# Side-chain changes in a minibinder against an ArsR/SmtB family transcription factor

The target was an ArsR/SmtB family transcription factor from an uncultured Roseobacter sp.

Target sequence: MAENDIFRALADPTRRAIFEKLAAGSMNASALRKGMEISQPAMSQHLSILRDAKLVRQERQGRFVNYEVDPEGLTLIVHWLAKYHTFWPSRIADLKVLLKEIDQ

Starting binder sequence: MSPEERRERTRRIADRLDDAFDDLLEDFRESGFGPGDDEARAMVRAIESLYRAAEALLERRAR

Modelled complex:
Amino acid sequence: MAENDIFRALADPTRRAIFEKLAAGSMNASALRKGMEISQPAMSQHLSILRDAKLVRQERQGRFVNYEVDPEGLTLIVHWLAKYHTFWPSRIADLKVLLKEIDQ
Amino acid sequence: MSPEERRERTRRIADRLDDAFDDLLEDFRESGFGPGDDEARAMVRAIESLYRAAEALLERRAR
Repeated sequence: MAENDIFRALADPTRRAIFEKLAAGSMNASALRKGMEISQPAMSQHLSILRDAKLVRQERQGRFVNYEVDPEGLTLIVHWLAKYHTFWPSRIADLKVLLKEIDQ
Repeated sequence: MSPEERRERTRRIADRLDDAFDDLLEDFRESGFGPGDDEARAMVRAIESLYRAAEALLERRAR
């Protein structure tokens, strides 16, 4: 399994913007596109990449599919950062505590 | 928990998030970057996105 799934998913500024918008609230792909000026095929590809990296998940509502940040997604980013920067483990530990408190 | 207590807890967590991410980014920038500047820049952007997402989730929970 590629350890850089998170890195590749968040390397694109459009995918970072999508991730951040979905953290603020779940929405469908059409709503996301209105704010971003990107084509439907491009949005579909971005969402697929984010979903495959486990950063977002989808939920069906009838014919419509909503997307939201996967609860595990923030933890996955922290774990990815921890693999590359072992010289600041206290910073990573502090972030893990804070993210857990948000989820409570 | 009263609505006032919940707002105060949210504010304390938000302040700690700000401090934690500022400290992490400062340490990262002072480290002189790891192998390849492109990878280091991507990590900074990912940290920034993580911060914005965490703050957005905290605000949603406070509503």

All structures and shifts in binding described here were computed, and none was measured.

## 1. F28W + S31R

In the binder's first helix, F28 lay against target H85 and W88, and S31 against target F87. Enlarging both was predicted to diminish binding, and the starting design remained the current lead. The variant could not be placed reliably on the target. Crowding was a possible cause, though neither change could be singled out.

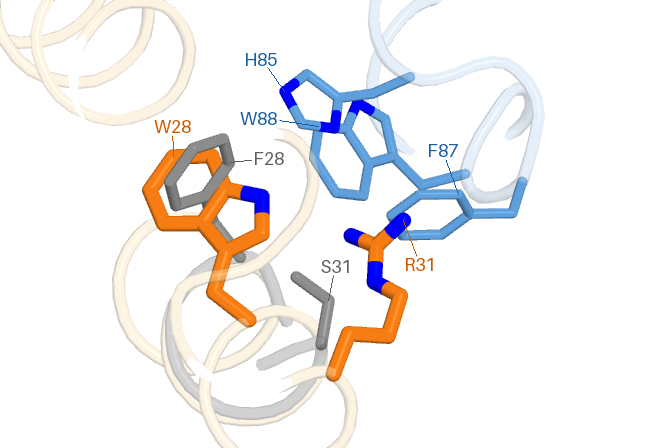
F28W + S31R laid onto the earlier design's pose near target H85, F87 and W88, with old side chains gray, new ones orange and target residues blue. These views use one predicted model apiece and draw its polar contacts as dashes; some don't hold up in repeat predictions, and the text doesn't count them.

## 2. R9S + I13V

Binder R9 hydrogen-bonded to the backbone of target E101, while I13, a turn further along, grazed target L98, E101 and I102. The variant was predicted to bind more weakly and was dropped. Its position was uncertain, but serine was probably too short to make arginine's hydrogen bond.

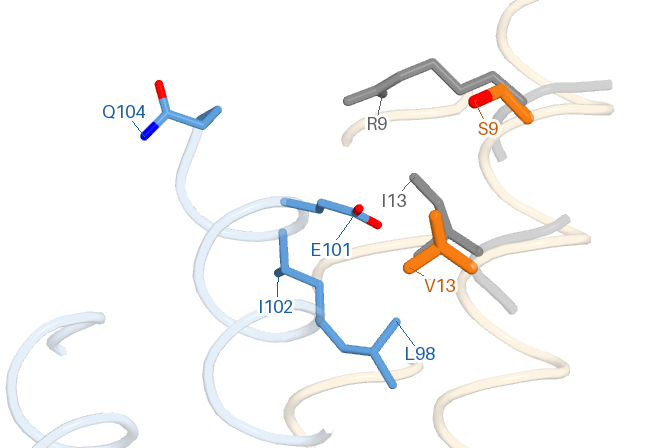
R9S + I13V beside target L98, E101, I102 and Q104.

## 3. R16G + A56M

Binder R16 packed against target L98 and formed a salt bridge with target E101. A56, in the second helix, faced target A23 and A24. Predicted binding was reduced, and the pair was set aside. No dependable arrangement emerged. Glycine could not form the salt bridge and tends to loosen helices, while methionine may have lacked room.

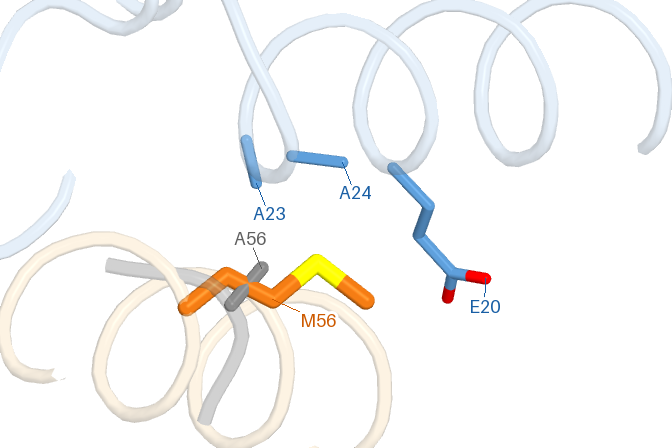
A56M with target E20, A23 and A24.

## 4. R16H + L50V

This variant altered the binder's salt bridge to target E101 and also shortened L50, which rested on target L74 and I77. It scored below the current lead, with no trustworthy binding mode. Histidine, like glycine, lacks arginine's reach and dependable charge, but position 16 was never changed alone, and lost hydrophobic packing at 50 could equally have been responsible.

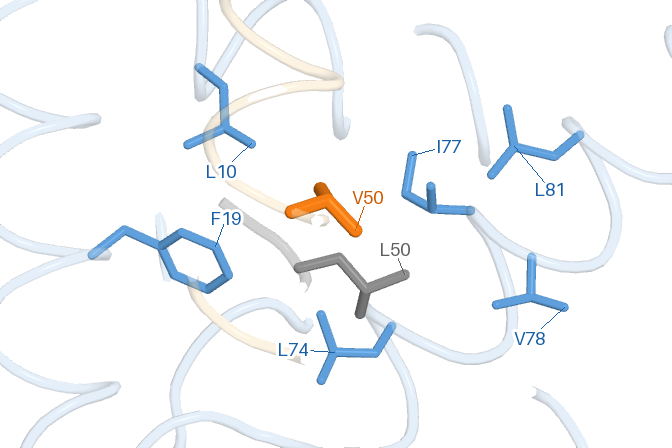
L50V among target L10, F19, L74, I77, V78 and L81.

## 5. S31L + M43W

Binder S31 touched target F87, and M43 in the second helix nestled against target W80, Y84 and H85. The two changes were predicted to weaken binding and were not kept. The modelled complex was unreliable. Rigid tryptophan may have fitted poorly where flexible methionine had sat, although leucine's part was unknown.

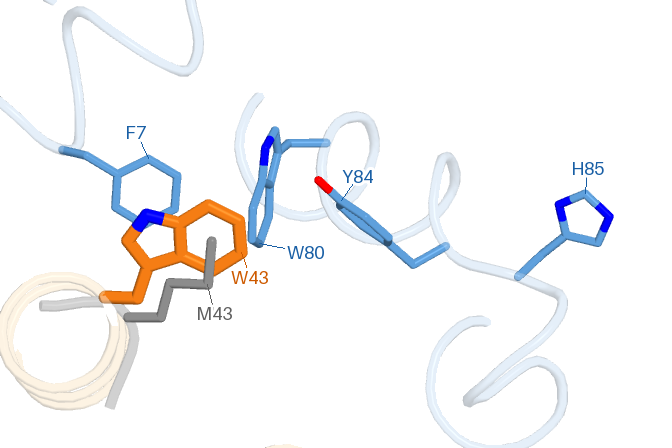
M43W next to target F7, W80, Y84 and H85.

## 6. A46I

Binder A46, in the second helix, pointed its methyl group at target L10 and W80. Isoleucine here was predicted to boost binding greatly, and the variant became the current lead. I46 kept both contacts and also reached target F7. The larger, branched side chain apparently filled a hydrophobic hollow that alanine had left partly empty.

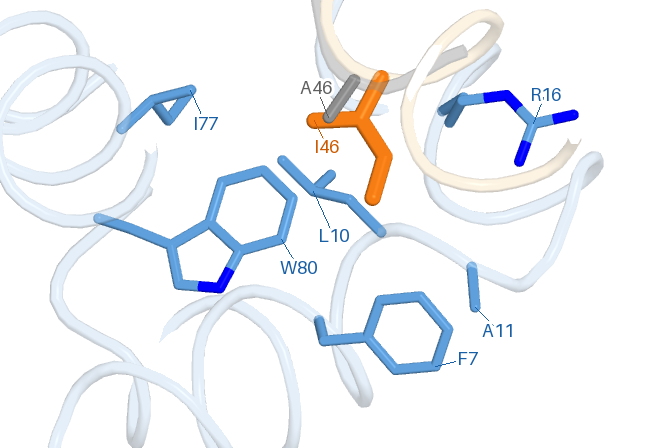
A46I surrounded by target F7, L10, A11, R16, I77 and W80.

## 7. D27W + R61H

In the current lead, binder D27 touched target W88 and paired with target R91. Near the binder's C-terminus, R61 lay on target I102 and formed a salt bridge with target D103. The variant was predicted to bind far more weakly and was discarded. It had no well-defined placement, plausibly because charge pairs were removed from both helices at once.

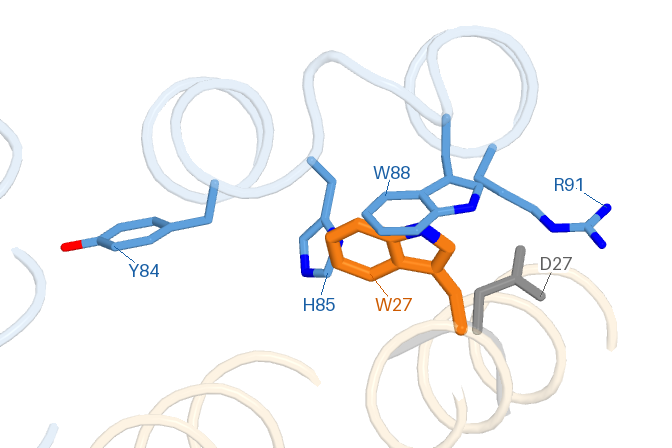
D27W laid onto the earlier design's pose, with target Y84, H85, W88 and R91.

## 8. R9L + F28S

These changes lay at opposite ends of the binder's first helix, where R9 bonded to the backbone of target E101 and F28 touched target H85. Predicted binding fell sharply, so the current lead stood. The docking was uncertain. Leucine's side chain cannot donate a hydrogen bond, and serine offers little hydrophobic surface, so either loss may have mattered.

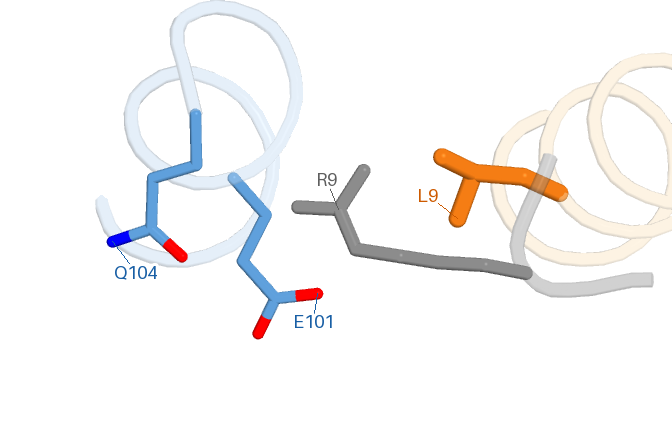
R9L laid onto the earlier design's pose, near target E101 and Q104.

## 9. L58F

Binder L58, late in the second helix, leaned on target I102. With phenylalanine there, the variant scored far below the current lead and could not be positioned with confidence. Since both residues are hydrophobic, shape was the likelier problem: the ring may have clashed with the target or disturbed the binder's own packing.

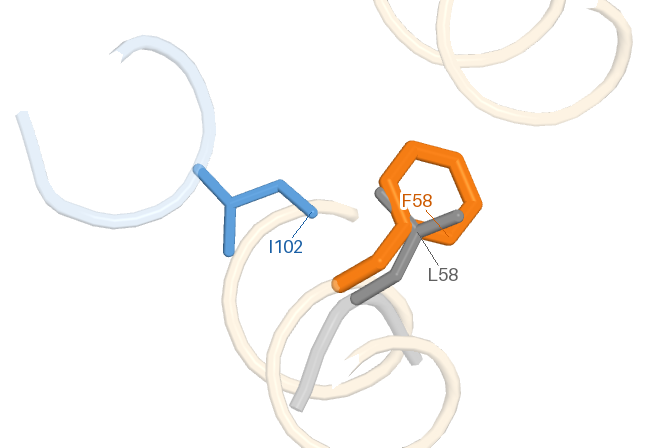
L58F beside target I102.

## 10. A54G

Binder A54, within the second helix, only brushed target L74, L99 and I102. Removing its methyl group was predicted to diminish binding severely, and alanine was retained. No reliable complex was obtained. Such light contacts hardly explained the loss, and glycine may instead have destabilized the helix carrying much of the interface.

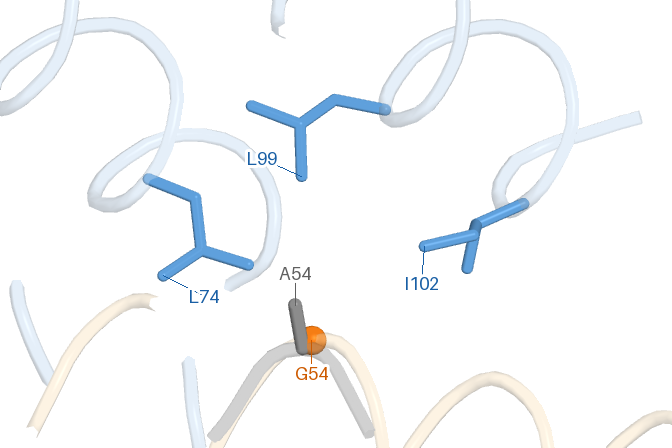
A54G facing target L74, L99 and I102.

## 11. R45I + I46N

Binder R45 lay against the target's R16, and its neighbor I46 sat among target F7, L10 and W80. Predicted binding was greatly reduced, and both changes were abandoned. The binding mode was unresolved. Burying a polar amide in that hydrophobic hollow would probably be costly, though R45I may have contributed.

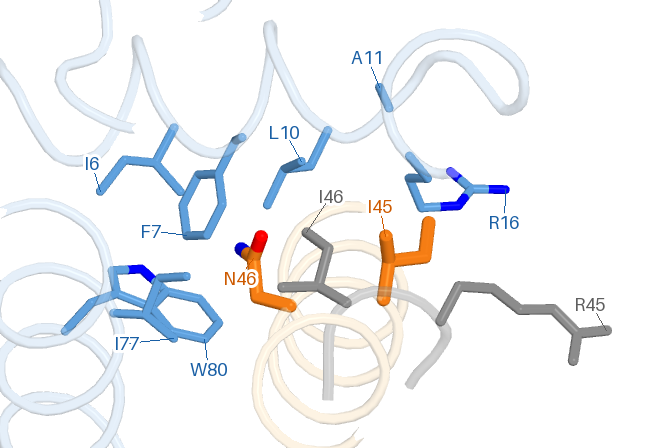
R45I + I46N with target I6, F7, L10, A11, R16, I77 and W80.

## 12. R52Y

Binder R52, in the second helix, both packed against target E20 and formed a salt bridge with it. The tyrosine variant was predicted to bind more weakly, leaving the current lead in place. Y52 still touched E20, but the salt bridge was gone, suggesting that the positive charge supplied something that packing alone could not.

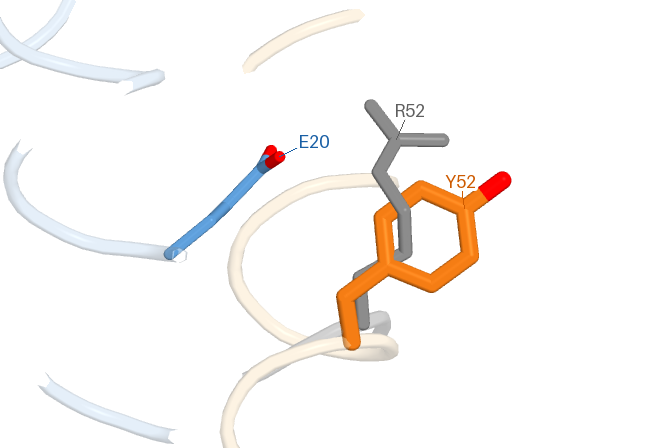
R52Y alongside target E20.

## 13. I46T

Threonine, also branched but smaller and polar, replaced the binder isoleucine that contacted target F7, L10 and W80. This variant scored well below the current lead and was rejected. T46 held only W80, and packing was also lost between binder E39 and target F7 and between binder S49 and target E20. Branching evidently could not substitute for hydrophobic bulk.

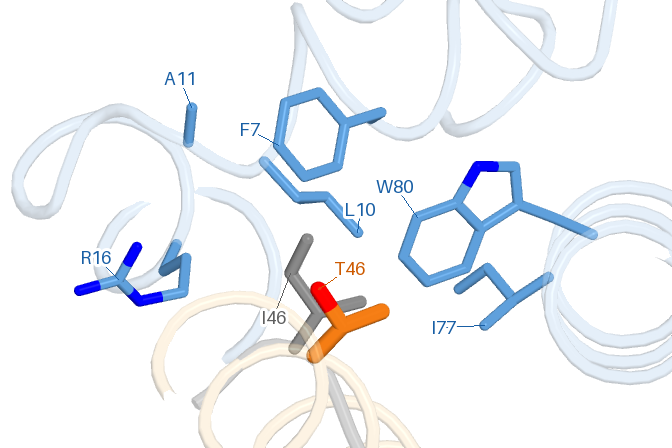
I46T amid target F7, L10, A11, R16, I77 and W80.

## 14. F28L

Binder F28, late in the first helix, still rested on target H85. Predicted binding was essentially unchanged with leucine, and the current lead was kept. L28 made no consistent contact with the target, implying that the ring's contact with H85 contributed little.

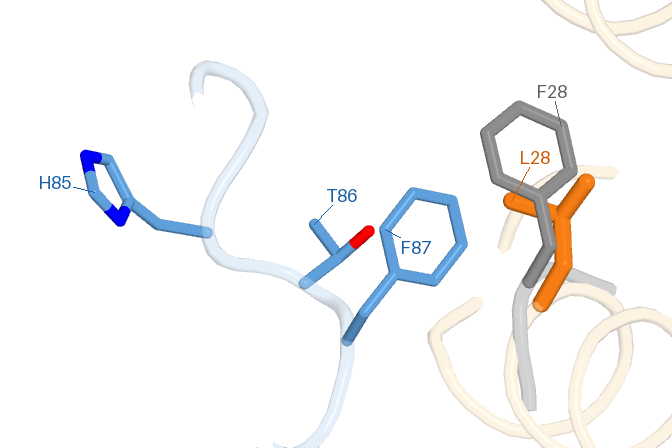
F28L near target H85, T86 and F87.

## 15. I46F

This change offered an aromatic ring to target F7, L10 and W80 in place of binder I46. The variant was predicted to bind much more weakly and went no further. It could not be docked convincingly. The hollow appeared to have a limit of size or shape, with alanine too small and phenylalanine too bulky or rigid.

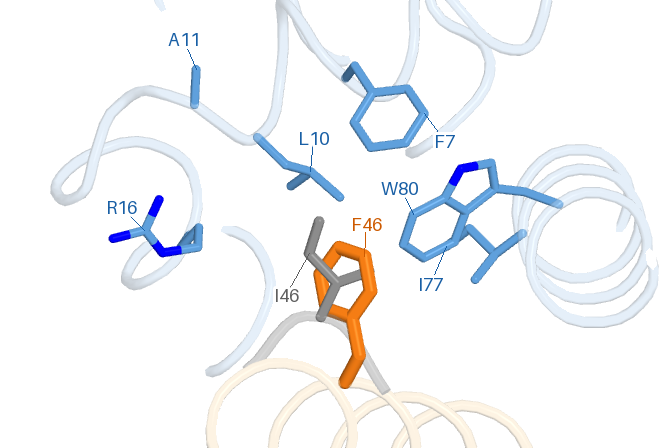
I46F against target F7, L10, A11, R16, I77 and W80.

## 16. L24D + M43L

In the binder's first helix, L24 made glancing contact with target L81, R91 and L95, while M43 in the second packed against target F7, W80 and Y84. Together the changes were predicted to diminish binding heavily and were not adopted. The complex was poorly defined. Aspartate may have placed a charge in largely hydrophobic surroundings, but leucine's effect could not be separated.

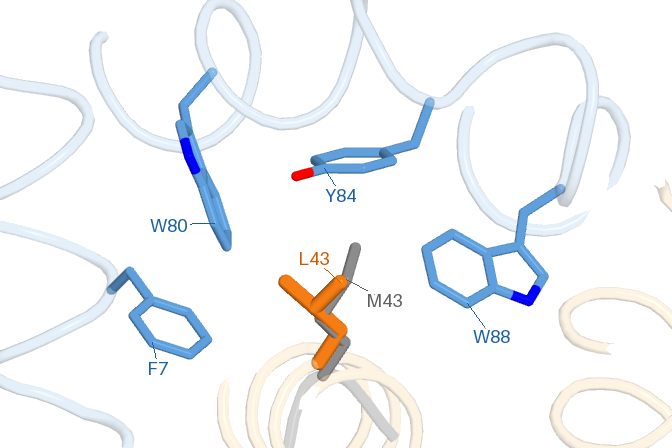
M43L with target F7, W80, Y84 and W88.

## 17. F21Y + L24M

Binder F21 packed on target L95, and L24, a turn away, lightly touched target L81, R91 and L95. Predicted binding was improved, and both changes joined A46I in the current lead. Y21 had no persistent target contact, whereas M24 reached target F87. Binder D27 gained packing against target R91, and binder F28 moved from target H85 to F87. This stretch of helix may have settled more favorably, though neither change was tested alone.

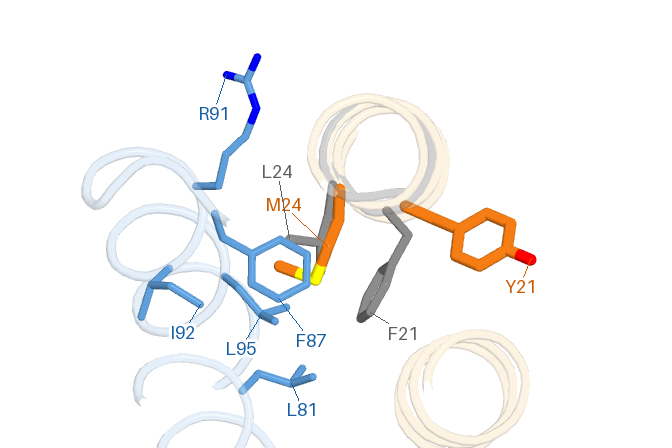
F21Y + L24M near target L81, F87, R91, I92 and L95.

## 18. M43V + L57I

Both changes introduced β-branched residues into the binder's second helix, where M43 contacted target W80 and Y84, and L57 contacted target A23 and L74. The variant was predicted to bind more tightly and became the current lead. V43 preserved methionine's contacts, and I57 added target I102 to leucine's. Binder R60 lost its packing on target A24 and G25, as did binder R61 on target I102. A closer hydrophobic fit may have outweighed those losses, but the credit belonged to the pair.

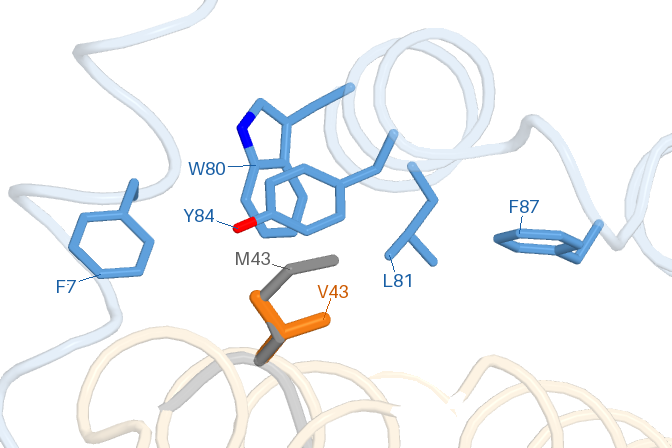
M43V beside target F7, W80, L81, Y84 and F87.

## 19. D23A + A42L

Binder D23 lay against target R91, and binder A42 against target F7. The variant scored about level with the current lead and was not carried forward. The binder's new A23 still touched R91, and L42 extended to target A11, while binder R61 lost its packing on target D103. Either the changes mattered little or their effects cancelled.

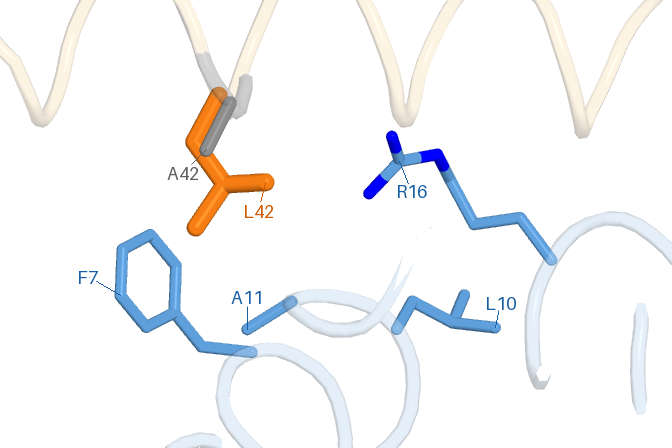
A42L with target F7, L10, A11 and R16.

## The resulting design and what the predictions favored

The best design was variant 18, carrying F21Y + L24M + M43V + A46I + L57I. It was predicted to bind far more tightly than the starting design, with a confidently modelled interface.

Final binder sequence: MSPEERRERTRRIADRLDDAYDDMLEDFRESGFGPGDDEARAVVRIIESLYRAAEAILERRAR

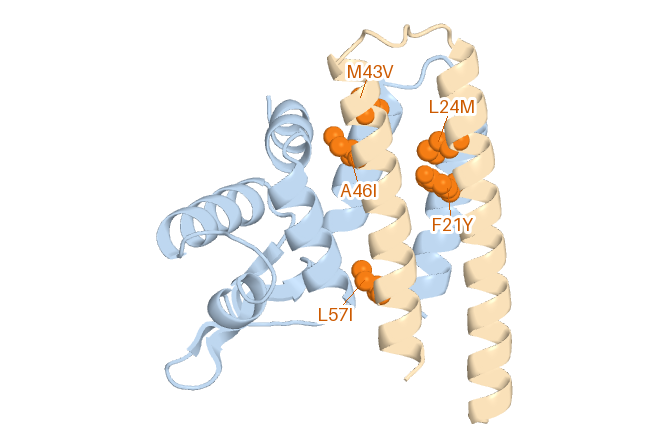
The whole final complex, with the target pale blue, the binder pale orange and side chains differing from the start as orange spheres.

The predictions favored a closely fitted hydrophobic face on the binder's second helix. Position 46 was the clearest case: target F7, L10 and W80 preferred isoleucine to smaller, polar or aromatic alternatives. Binder V43 against target W80 and Y84, and I57 against target A23, L74 and I102, were favored together. Binder L50 covered target L74, I77 and V78, and L58 met target I102. On the first helix, Y21 and M24 were also favored as a pair, with M24 finally lying against target R91.

Polar contacts bordered this face. The predictions supported keeping arginine at binder position 52 opposite target E20. Less directly, since these were only changed in pairs, they supported binder R9 and R16 near target E101, D27 opposite target R91, and R61 near target D103. Position 28 tolerated leucine, as 23 and 42 jointly tolerated alanine and leucine. The changes to avoid, on these predictions, were phenylalanine at 46 or 58, polar residues at 46, glycine at 54 and the loss of charge pairs around the hydrophobic face.